# Antibody Fv variants against the HscB J domain

The target is the J domain of the co-chaperone protein HscB homolog from Burkholderia mallei.

Target sequence: SHFDLFHLPARFALDEPTLDAAYRAVQSQVHPDRFAAAGDAQKRIAMQWATRANEAYQTLRDPLKRATYLLHL

Starting Fv, with heavy chain (HC) and light chain (LC) each numbered sequentially: VH: QVQLVQSGAEVKKPGASVKVSCKAFGYSIKDDYIHWVRQAPGQGLEWVGWILAGAGHANYAQKFQGRVTMTRDTSISTAYMELSRLRSDDTAVYYCARLNILLQGLDIWGQGTMVTVSS VL: DIQMTQSPSSVSASVGDRVTIACRASESIDDSLNWYQQRPGKAPQLLIYAASNLASGVPSRFSGSGSGTDFTLTINSLQPEDFATYYCQQSYTNRYTFGGGTKLEIK

The predicted pose of the binder on its target:
Amino acid sequence: SHFDLFHLPARFALDEPTLDAAYRAVQSQVHPDRFAAAGDAQKRIAMQWATRANEAYQTLRDPLKRATYLLHL
Amino acid sequence: QVQLVQSGAEVKKPGASVKVSCKAFGYSIKDDYIHWVRQAPGQGLEWVGWILAGAGHANYAQKFQGRVTMTRDTSISTAYMELSRLRSDDTAVYYCARLNILLQGLDIWGQGTMVTVSS
Amino acid sequence: DIQMTQSPSSVSASVGDRVTIACRASESIDDSLNWYQQRPGKAPQLLIYAASNLASGVPSRFSGSGSGTDFTLTINSLQPEDFATYYCQQSYTNRYTFGGGTKLEIK
Repeated sequence: SHFDLFHLPARFALDEPTLDAAYRAVQSQVHPDRFAAAGDAQKRIAMQWATRANEAYQTLRDPLKRATYLLHL
Repeated sequence: QVQLVQSGAEVKKPGASVKVSCKAFGYSIKDDYIHWVRQAPGQGLEWVGWILAGAGHANYAQKFQGRVTMTRDTSISTAYMELSRLRSDDTAVYYCARLNILLQGLDIWGQGTMVTVSS
Repeated sequence: DIQMTQSPSSVSASVGDRVTIACRASESIDDSLNWYQQRPGKAPQLLIYAASNLASGVPSRFSGSGSGTDFTLTINSLQPEDFATYYCQQSYTNRYTFGGGTKLEIK
């Protein structure tokens, strides 16, 4: 789930600074500089992670989207 | 080269506290999850918890709730684990490890810190 | 929390043998299972992630399989450096858990 990606419990109440720090942790690991010498497959995996993390972040940072997401778990 | 270096071995009496450090070299932990895992002599690995260094937020295994505190000082790229009210069954090697988010696995481990609790 | 059960707890084998180690999760963890190798006196090392993917530098004689609740680590043609303890670990939740370990000893 989006919560598991950020190591957060699956509940409505969450600490937004913690969510922001979790998102930064993902971004720092998928940064293009870490993949400058990597092959195309590794670059694609990093881009997929970046997209997945951004979607998860945008969902969880918005209370309405977060609540809607929790209903469909 | 990235590595995690832990503080030296400790001998403690029951009831005391111990604080183990884990310093990162070759990078900064400021945006990392740092996990702590312990291993009693002759036993398996036991997850203690993690800290998200950027926020200082930590999550602990239930058996350690109320006795463990994980902190960090990002200015010196160091994570800490403190365990209080020690008892003999806390005798173990304590490891820190970095979460590789892409792998969802612990890919870099410290060398371990032996903590011995004896009367 | 999700409980991880490994079997066997130990196995004796010879260089060149094929060894299989099992890990069972108490509930479905999809493919969120890692394997670690720990040599005596050393820290564990990530061996396999996401059930079947070899970590960097891991020889191809190691393989992992499984999904859901039942997982297997296979070592083909054992080498002297493979005598170690192997642990499975679930990363499905934010509260990681390890199996009890399997000690692989030289016969």

All structures and binding effects here are computed predictions that only experiments could confirm.

## 1. HC L52I

Variant HC L52I is modelled as a compromised binder relative to the starting design, which remains the parent. HC Leu52 in CDR-H2 rests against target Ala21 and Ala22, whereas the isoleucine candidate cannot be placed reliably. Branching nearer the backbone may fit this stretch of helix poorly.

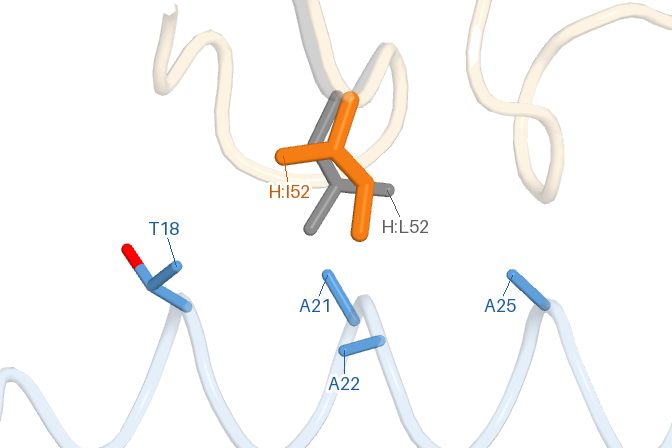
HC L52I near target Thr18, Ala21, Ala22 and Ala25, with the old side chain gray, the new one orange and target residues blue. Each close-up shows one of several predicted models, with close polar atoms joined by dashes; the text goes by what most predictions agree on, which may be fewer bonds.

## 2. HC Y33W

HC Y33W leaves predicted affinity about as it is, and the parent stays. In CDR-H1, HC Tyr33 hydrogen-bonds to the target's Phe6 backbone and touches His7 and Ala25. Tryptophan loses the bond but spreads over target Phe6, His7, Ala22, Ala25 and Val26, which may compensate. Other contacts shift too: HC Asp31 gains target Ala25 while HC Ile101 loses it.

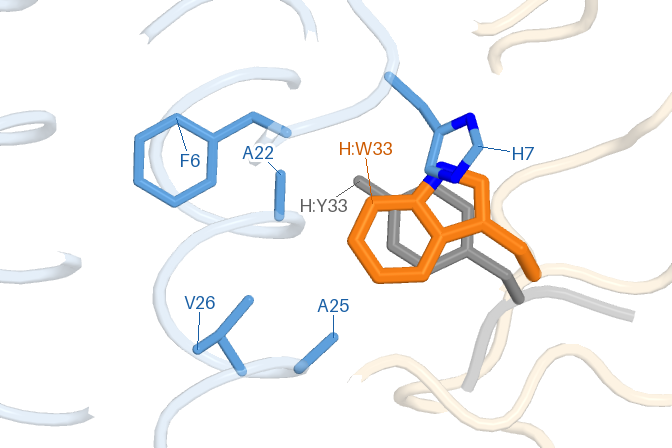
HC Y33W with target Phe6, His7, Ala22, Ala25 and Val26.

## 3. LC N94R

Consider LC N94R, which is predicted to help binding. LC Asn94 in CDR-L3 touches target His7 and hydrogen-bonds to its backbone. Arginine gives up that bond and lies along the target loop at His7, Leu8 and Pro9, perhaps helped by its longer hydrocarbon stem. This candidate becomes the parent.

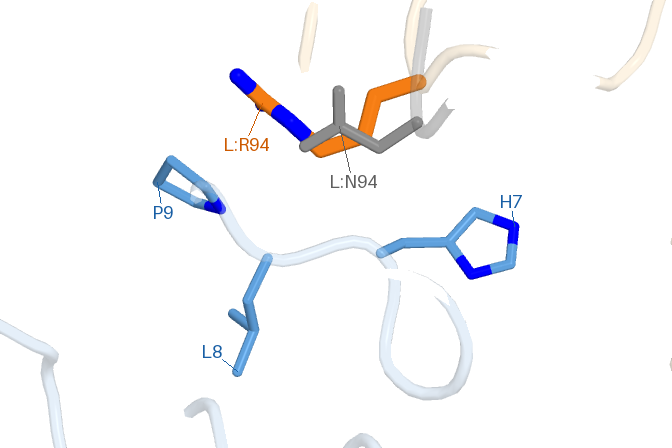
LC N94R beside target His7, Leu8 and Pro9.

## 4. HC I101S

HC I101S, compared with the parent, is predicted to reduce affinity sharply and is dropped. HC Ile101 in CDR-H3 sits against target Ala25, Val26 and Gln29, with a hydrogen bond from its backbone to Gln29. The serine candidate has no dependable bound structure; its small, polar side chain probably cannot cover this largely nonpolar patch.

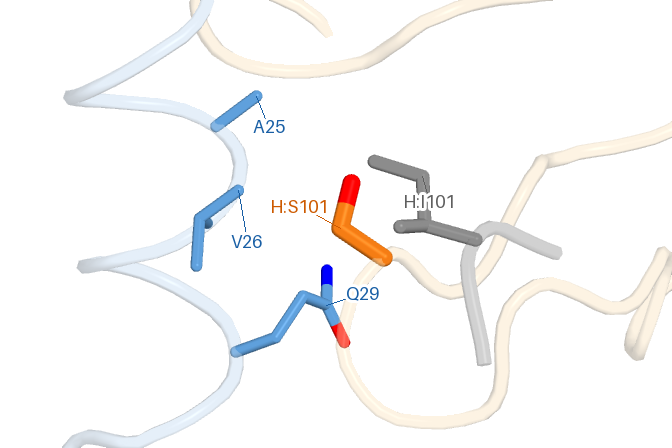
HC I101S with target Ala25, Val26 and Gln29.

## 5. HC Y33F

Against the target, the HC Y33F form is predicted to perform far worse than the parent and is set aside. Its placement is uncertain, but phenylalanine lacks the hydroxyl that bonds to the target's Phe6 backbone. Tryptophan also forgoes that bond, so the position seems to need either the hydroxyl or a broader ring.

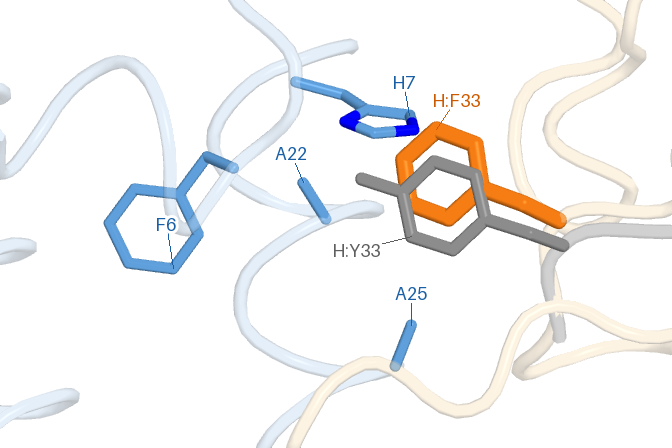
HC Y33F near target Phe6, His7, Ala22 and Ala25.

## 6. LC R94L

When LC R94L is applied, binding is expected to persist roughly unchanged, and arginine stays. Leucine keeps contact with target His7 but loses Leu8 and Pro9. Neither arginine's charge nor its longer reach therefore appears essential, and nonpolar contact with His7 may suffice.

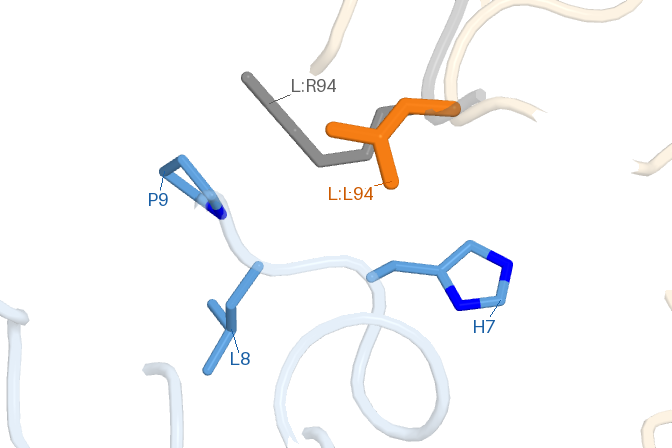
LC R94L beside target His7, Leu8 and Pro9.

## 7. HC D31K

Variant HC D31K behaves as a severely compromised binder in the predictions and is not kept. HC Asp31 in CDR-H1 touches target Arg24 and Ser28, forming a salt bridge with the arginine. No trustworthy complex emerges for lysine, which plausibly replaces that attraction with repulsion between positive charges.

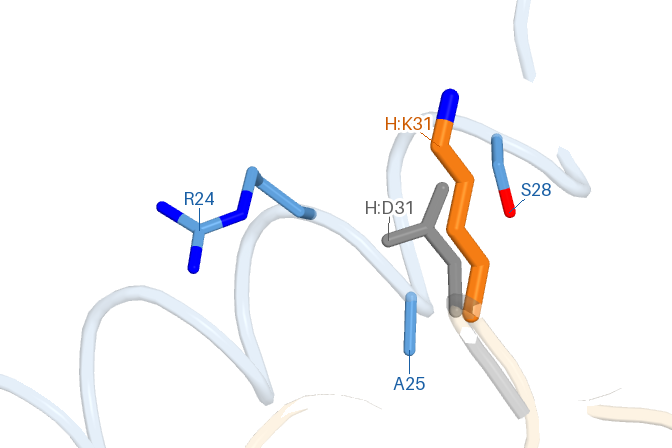
HC D31K with target Arg24, Ala25 and Ser28.

## 8. HC L102K

HC L102K weakens predicted affinity, so the parent stands. HC Leu102 in CDR-H3 nestles among target Val30, Phe35 and Trp49. The lysine candidate's bound position is unresolved, but burying a charge among these hydrophobic side chains would likely be costly.

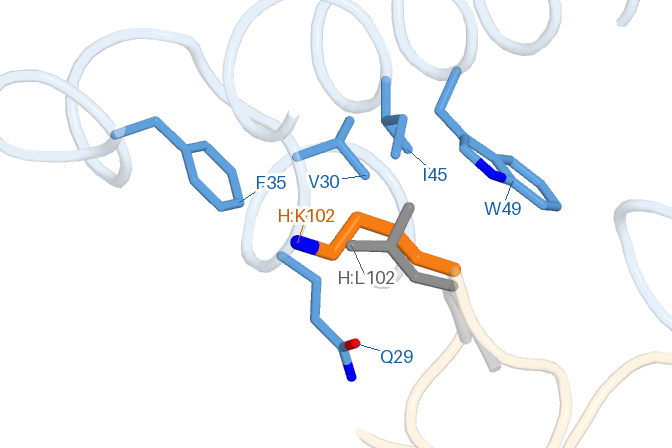
HC L102K with target Gln29, Val30, Phe35, Ile45 and Trp49.

## 9. LC Y92D

Take LC Y92D. It is predicted to help binding and is carried forward alongside LC N94R. Neither tyrosine nor aspartate at this CDR-L3 position touches the target consistently, so the contacts do not explain the gain. An indirect effect through loop shape or charge is possible.

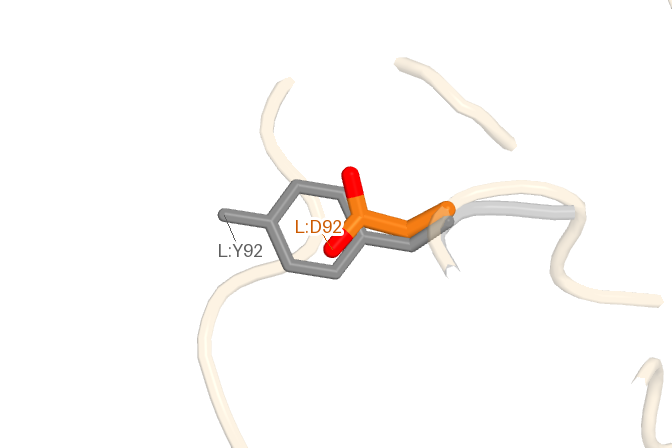
LC Y92D, with no target residue close enough to draw.

## 10. HC L52N

HC L52N, compared with the parent, is predicted to reduce affinity greatly and is discarded. Where leucine covers target Ala21 and Ala22, asparagine yields no reliable arrangement. The two are similar in size, which suggests that a polar amide is a poor partner for the alanine methyl groups.

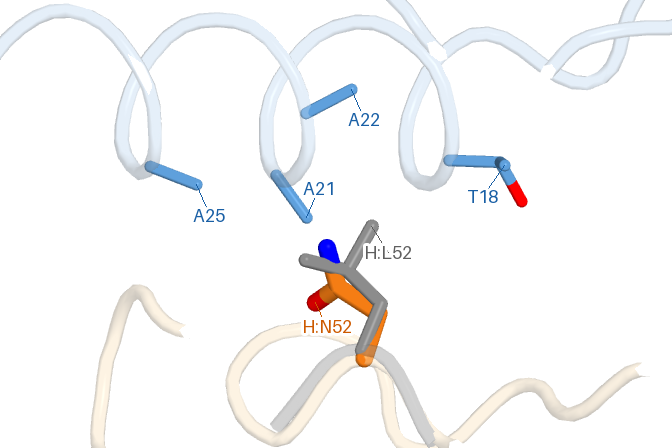
HC L52N near target Thr18, Ala21, Ala22 and Ala25.

## 11. HC D32Y

The HC D32Y form is computed to perform on a par with the parent, which is retained. HC Asp32 in CDR-H1 only grazes target Gln29, while tyrosine packs against it. HC Asp31 gains a backbone hydrogen bond to target Gln29 but loses its packing and salt bridge with Arg24, and HC Tyr33 loses target Ala25. These gains and losses may cancel.

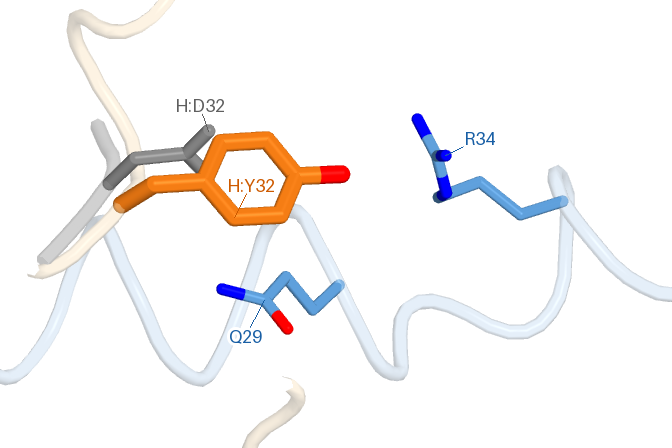
HC D32Y with target Gln29 and Arg34.

## 12. HC L52I

When HC L52I is applied to the current parent, with its two LC changes, binding is expected to weaken greatly. Leucine's contact with target Ala21 and Ala22 again gives way to an uncertain placement. Hydrophobicity alone seems insufficient without the matching shape, and leucine stays.

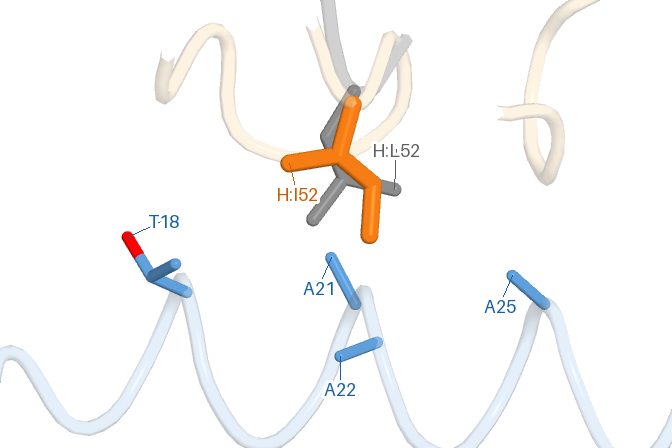
HC L52I with target Thr18, Ala21, Ala22 and Ala25.

## 13. HC I101T

Variant HC I101T is modelled as a poorer binder and is not adopted. Threonine keeps the contact with target Val26 and the backbone hydrogen bond to Gln29, and adds a bond to the Ala25 backbone. However, it loses isoleucine's packing against Ala25 and Gln29. Together with serine's larger setback, this suggests that nonpolar bulk matters more here than an extra hydrogen bond.

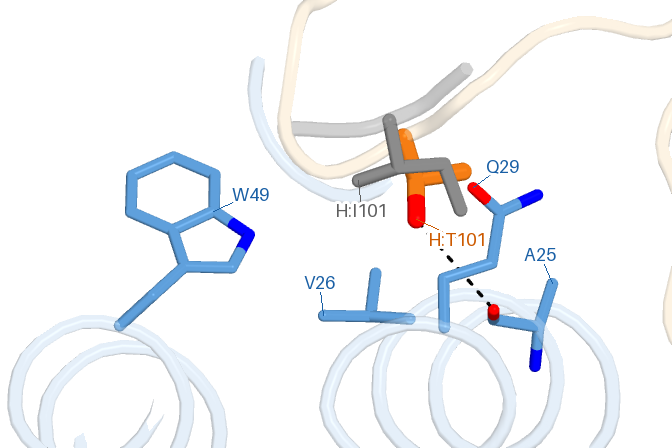
HC I101T near target Ala25, Val26, Gln29 and Trp49.

## 14. HC D31F

HC D31F leaves computed affinity essentially as it is, and aspartate remains. Phenylalanine still touches target Arg24 and Ser28 but cannot form the salt bridge. That bridge thus looks replaceable, perhaps because an aromatic ring can also lie favorably against arginine.

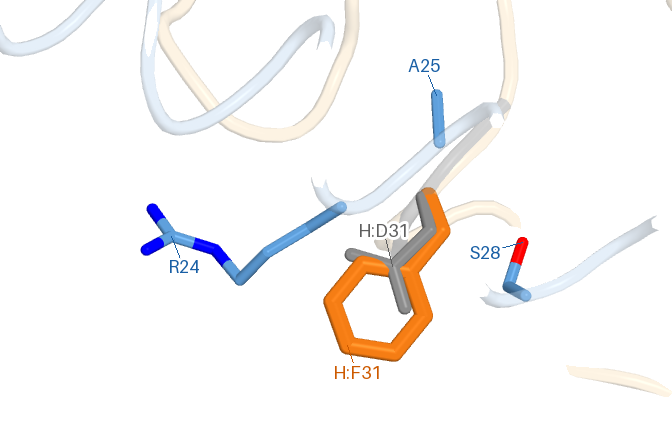
HC D31F beside target Arg24, Ala25 and Ser28.

## 15. HC D32S

Now consider HC D32S. It is predicted to hurt binding badly and is dropped. Aspartate's glancing contact with target Gln29 becomes an equally faint one between serine and target Ala25, while HC Asp31 gains a backbone hydrogen bond to target Ser28. These small shifts do not account for so large a loss.

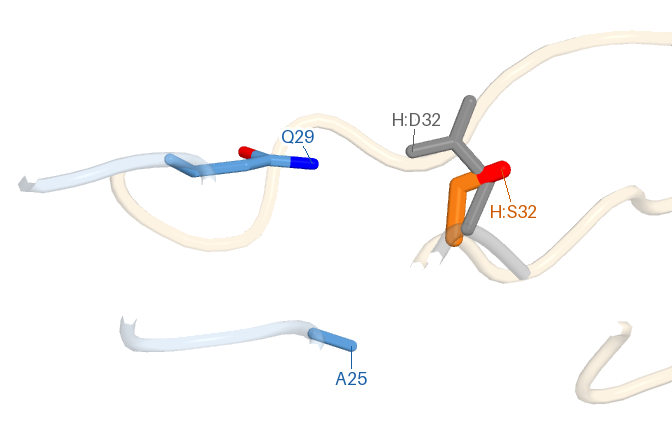
HC D32S with target Ala25 and Gln29.

## 16. HC D31P

HC D31P, compared with the parent, is predicted to reduce affinity and is left out. Proline retains target Ser28 but loses both the packing and the salt bridge with Arg24. Since phenylalanine is tolerated, the lost packing is the likelier cause, although proline may also constrain the loop.

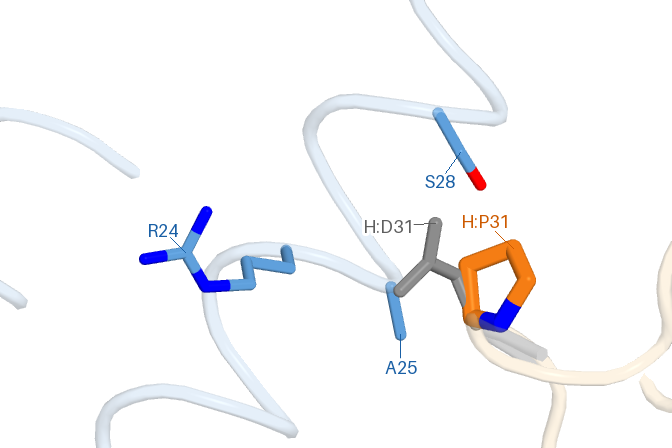
HC D31P near target Arg24, Ala25 and Ser28.

## 17. HC L102M

Against the target, the HC L102M form is predicted to perform better than the parent and takes its place. In the outgoing parent, leucine touches target Val30 and Trp49; methionine keeps these and also reaches Phe35 and Ile45. Long and flexible like lysine but uncharged, it probably fills this hydrophobic patch more completely.

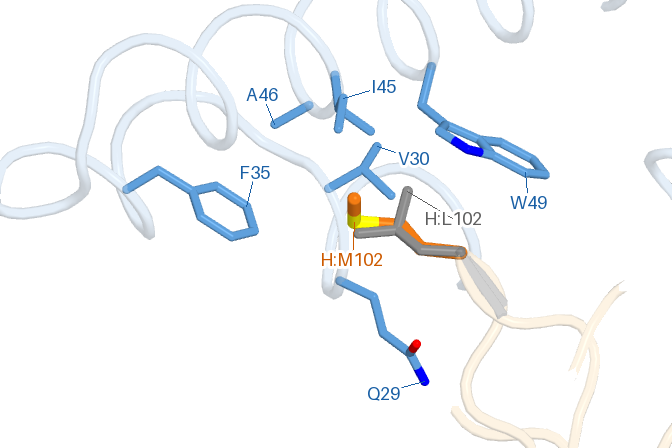
HC L102M with target Val30, Phe35, Ile45 and Trp49.

## 18. LC R94Q

When LC R94Q is applied, binding is expected to stay about the same, so arginine is kept. Glutamine preserves contact with target His7 and Leu8, loses Pro9 and adds a hydrogen bond to the Leu8 backbone. Arginine, leucine and glutamine all offer more hydrocarbon surface than asparagine, which may be why they fare alike.

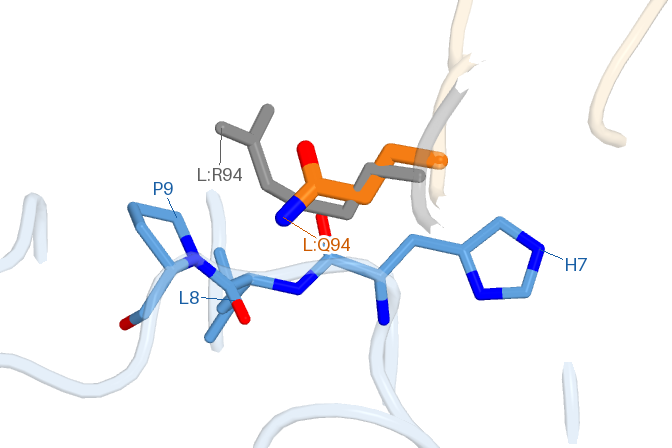
LC R94Q beside target His7, Leu8 and Pro9.

## The best design

The best design carries LC N94R, LC Y92D and HC L102M. Its predicted binding is far better than that of the starting Fv, and its interface is modelled with moderate confidence.

Final sequence: VH: QVQLVQSGAEVKKPGASVKVSCKAFGYSIKDDYIHWVRQAPGQGLEWVGWILAGAGHANYAQKFQGRVTMTRDTSISTAYMELSRLRSDDTAVYYCARLNIMLQGLDIWGQGTMVTVSS VL: DIQMTQSPSSVSASVGDRVTIACRASESIDDSLNWYQQRPGKAPQLLIYAASNLASGVPSRFSGSGSGTDFTLTINSLQPEDFATYYCQQSDTRRYTFGGGTKLEIK

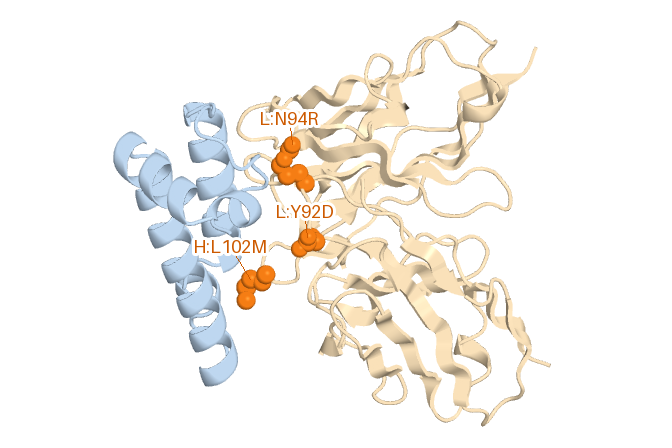
The whole final complex, with the target pale blue, the binder pale orange and side chains that differ from the start as orange spheres.

## What this target wants from a binder

The predictions favor well-fitted nonpolar side chains against the target's helices: leucine at HC 52 for Ala21 and Ala22, isoleucine at HC 101 for Ala25, Val26, Gln29 and Trp49, and methionine at HC 102 for Val30, Phe35, Ile45 and Trp49. The backbones of HC Leu99 and Ile101 add hydrogen bonds to target Gln29.

Around target Phe6 and His7, they favor tyrosine or tryptophan at HC 33, and arginine, leucine or glutamine at LC 94. Target Arg24 accepts aspartate or phenylalanine at HC 31. Aspartate at LC 92 and aspartate or tyrosine at HC 32 are also favored, for reasons the contacts leave open.

The predictions argue against polar or beta-branched replacements at HC 52, small polar residues at HC 101, lysine at HC 31 or HC 102, proline at HC 31, serine at HC 32 and phenylalanine at HC 33.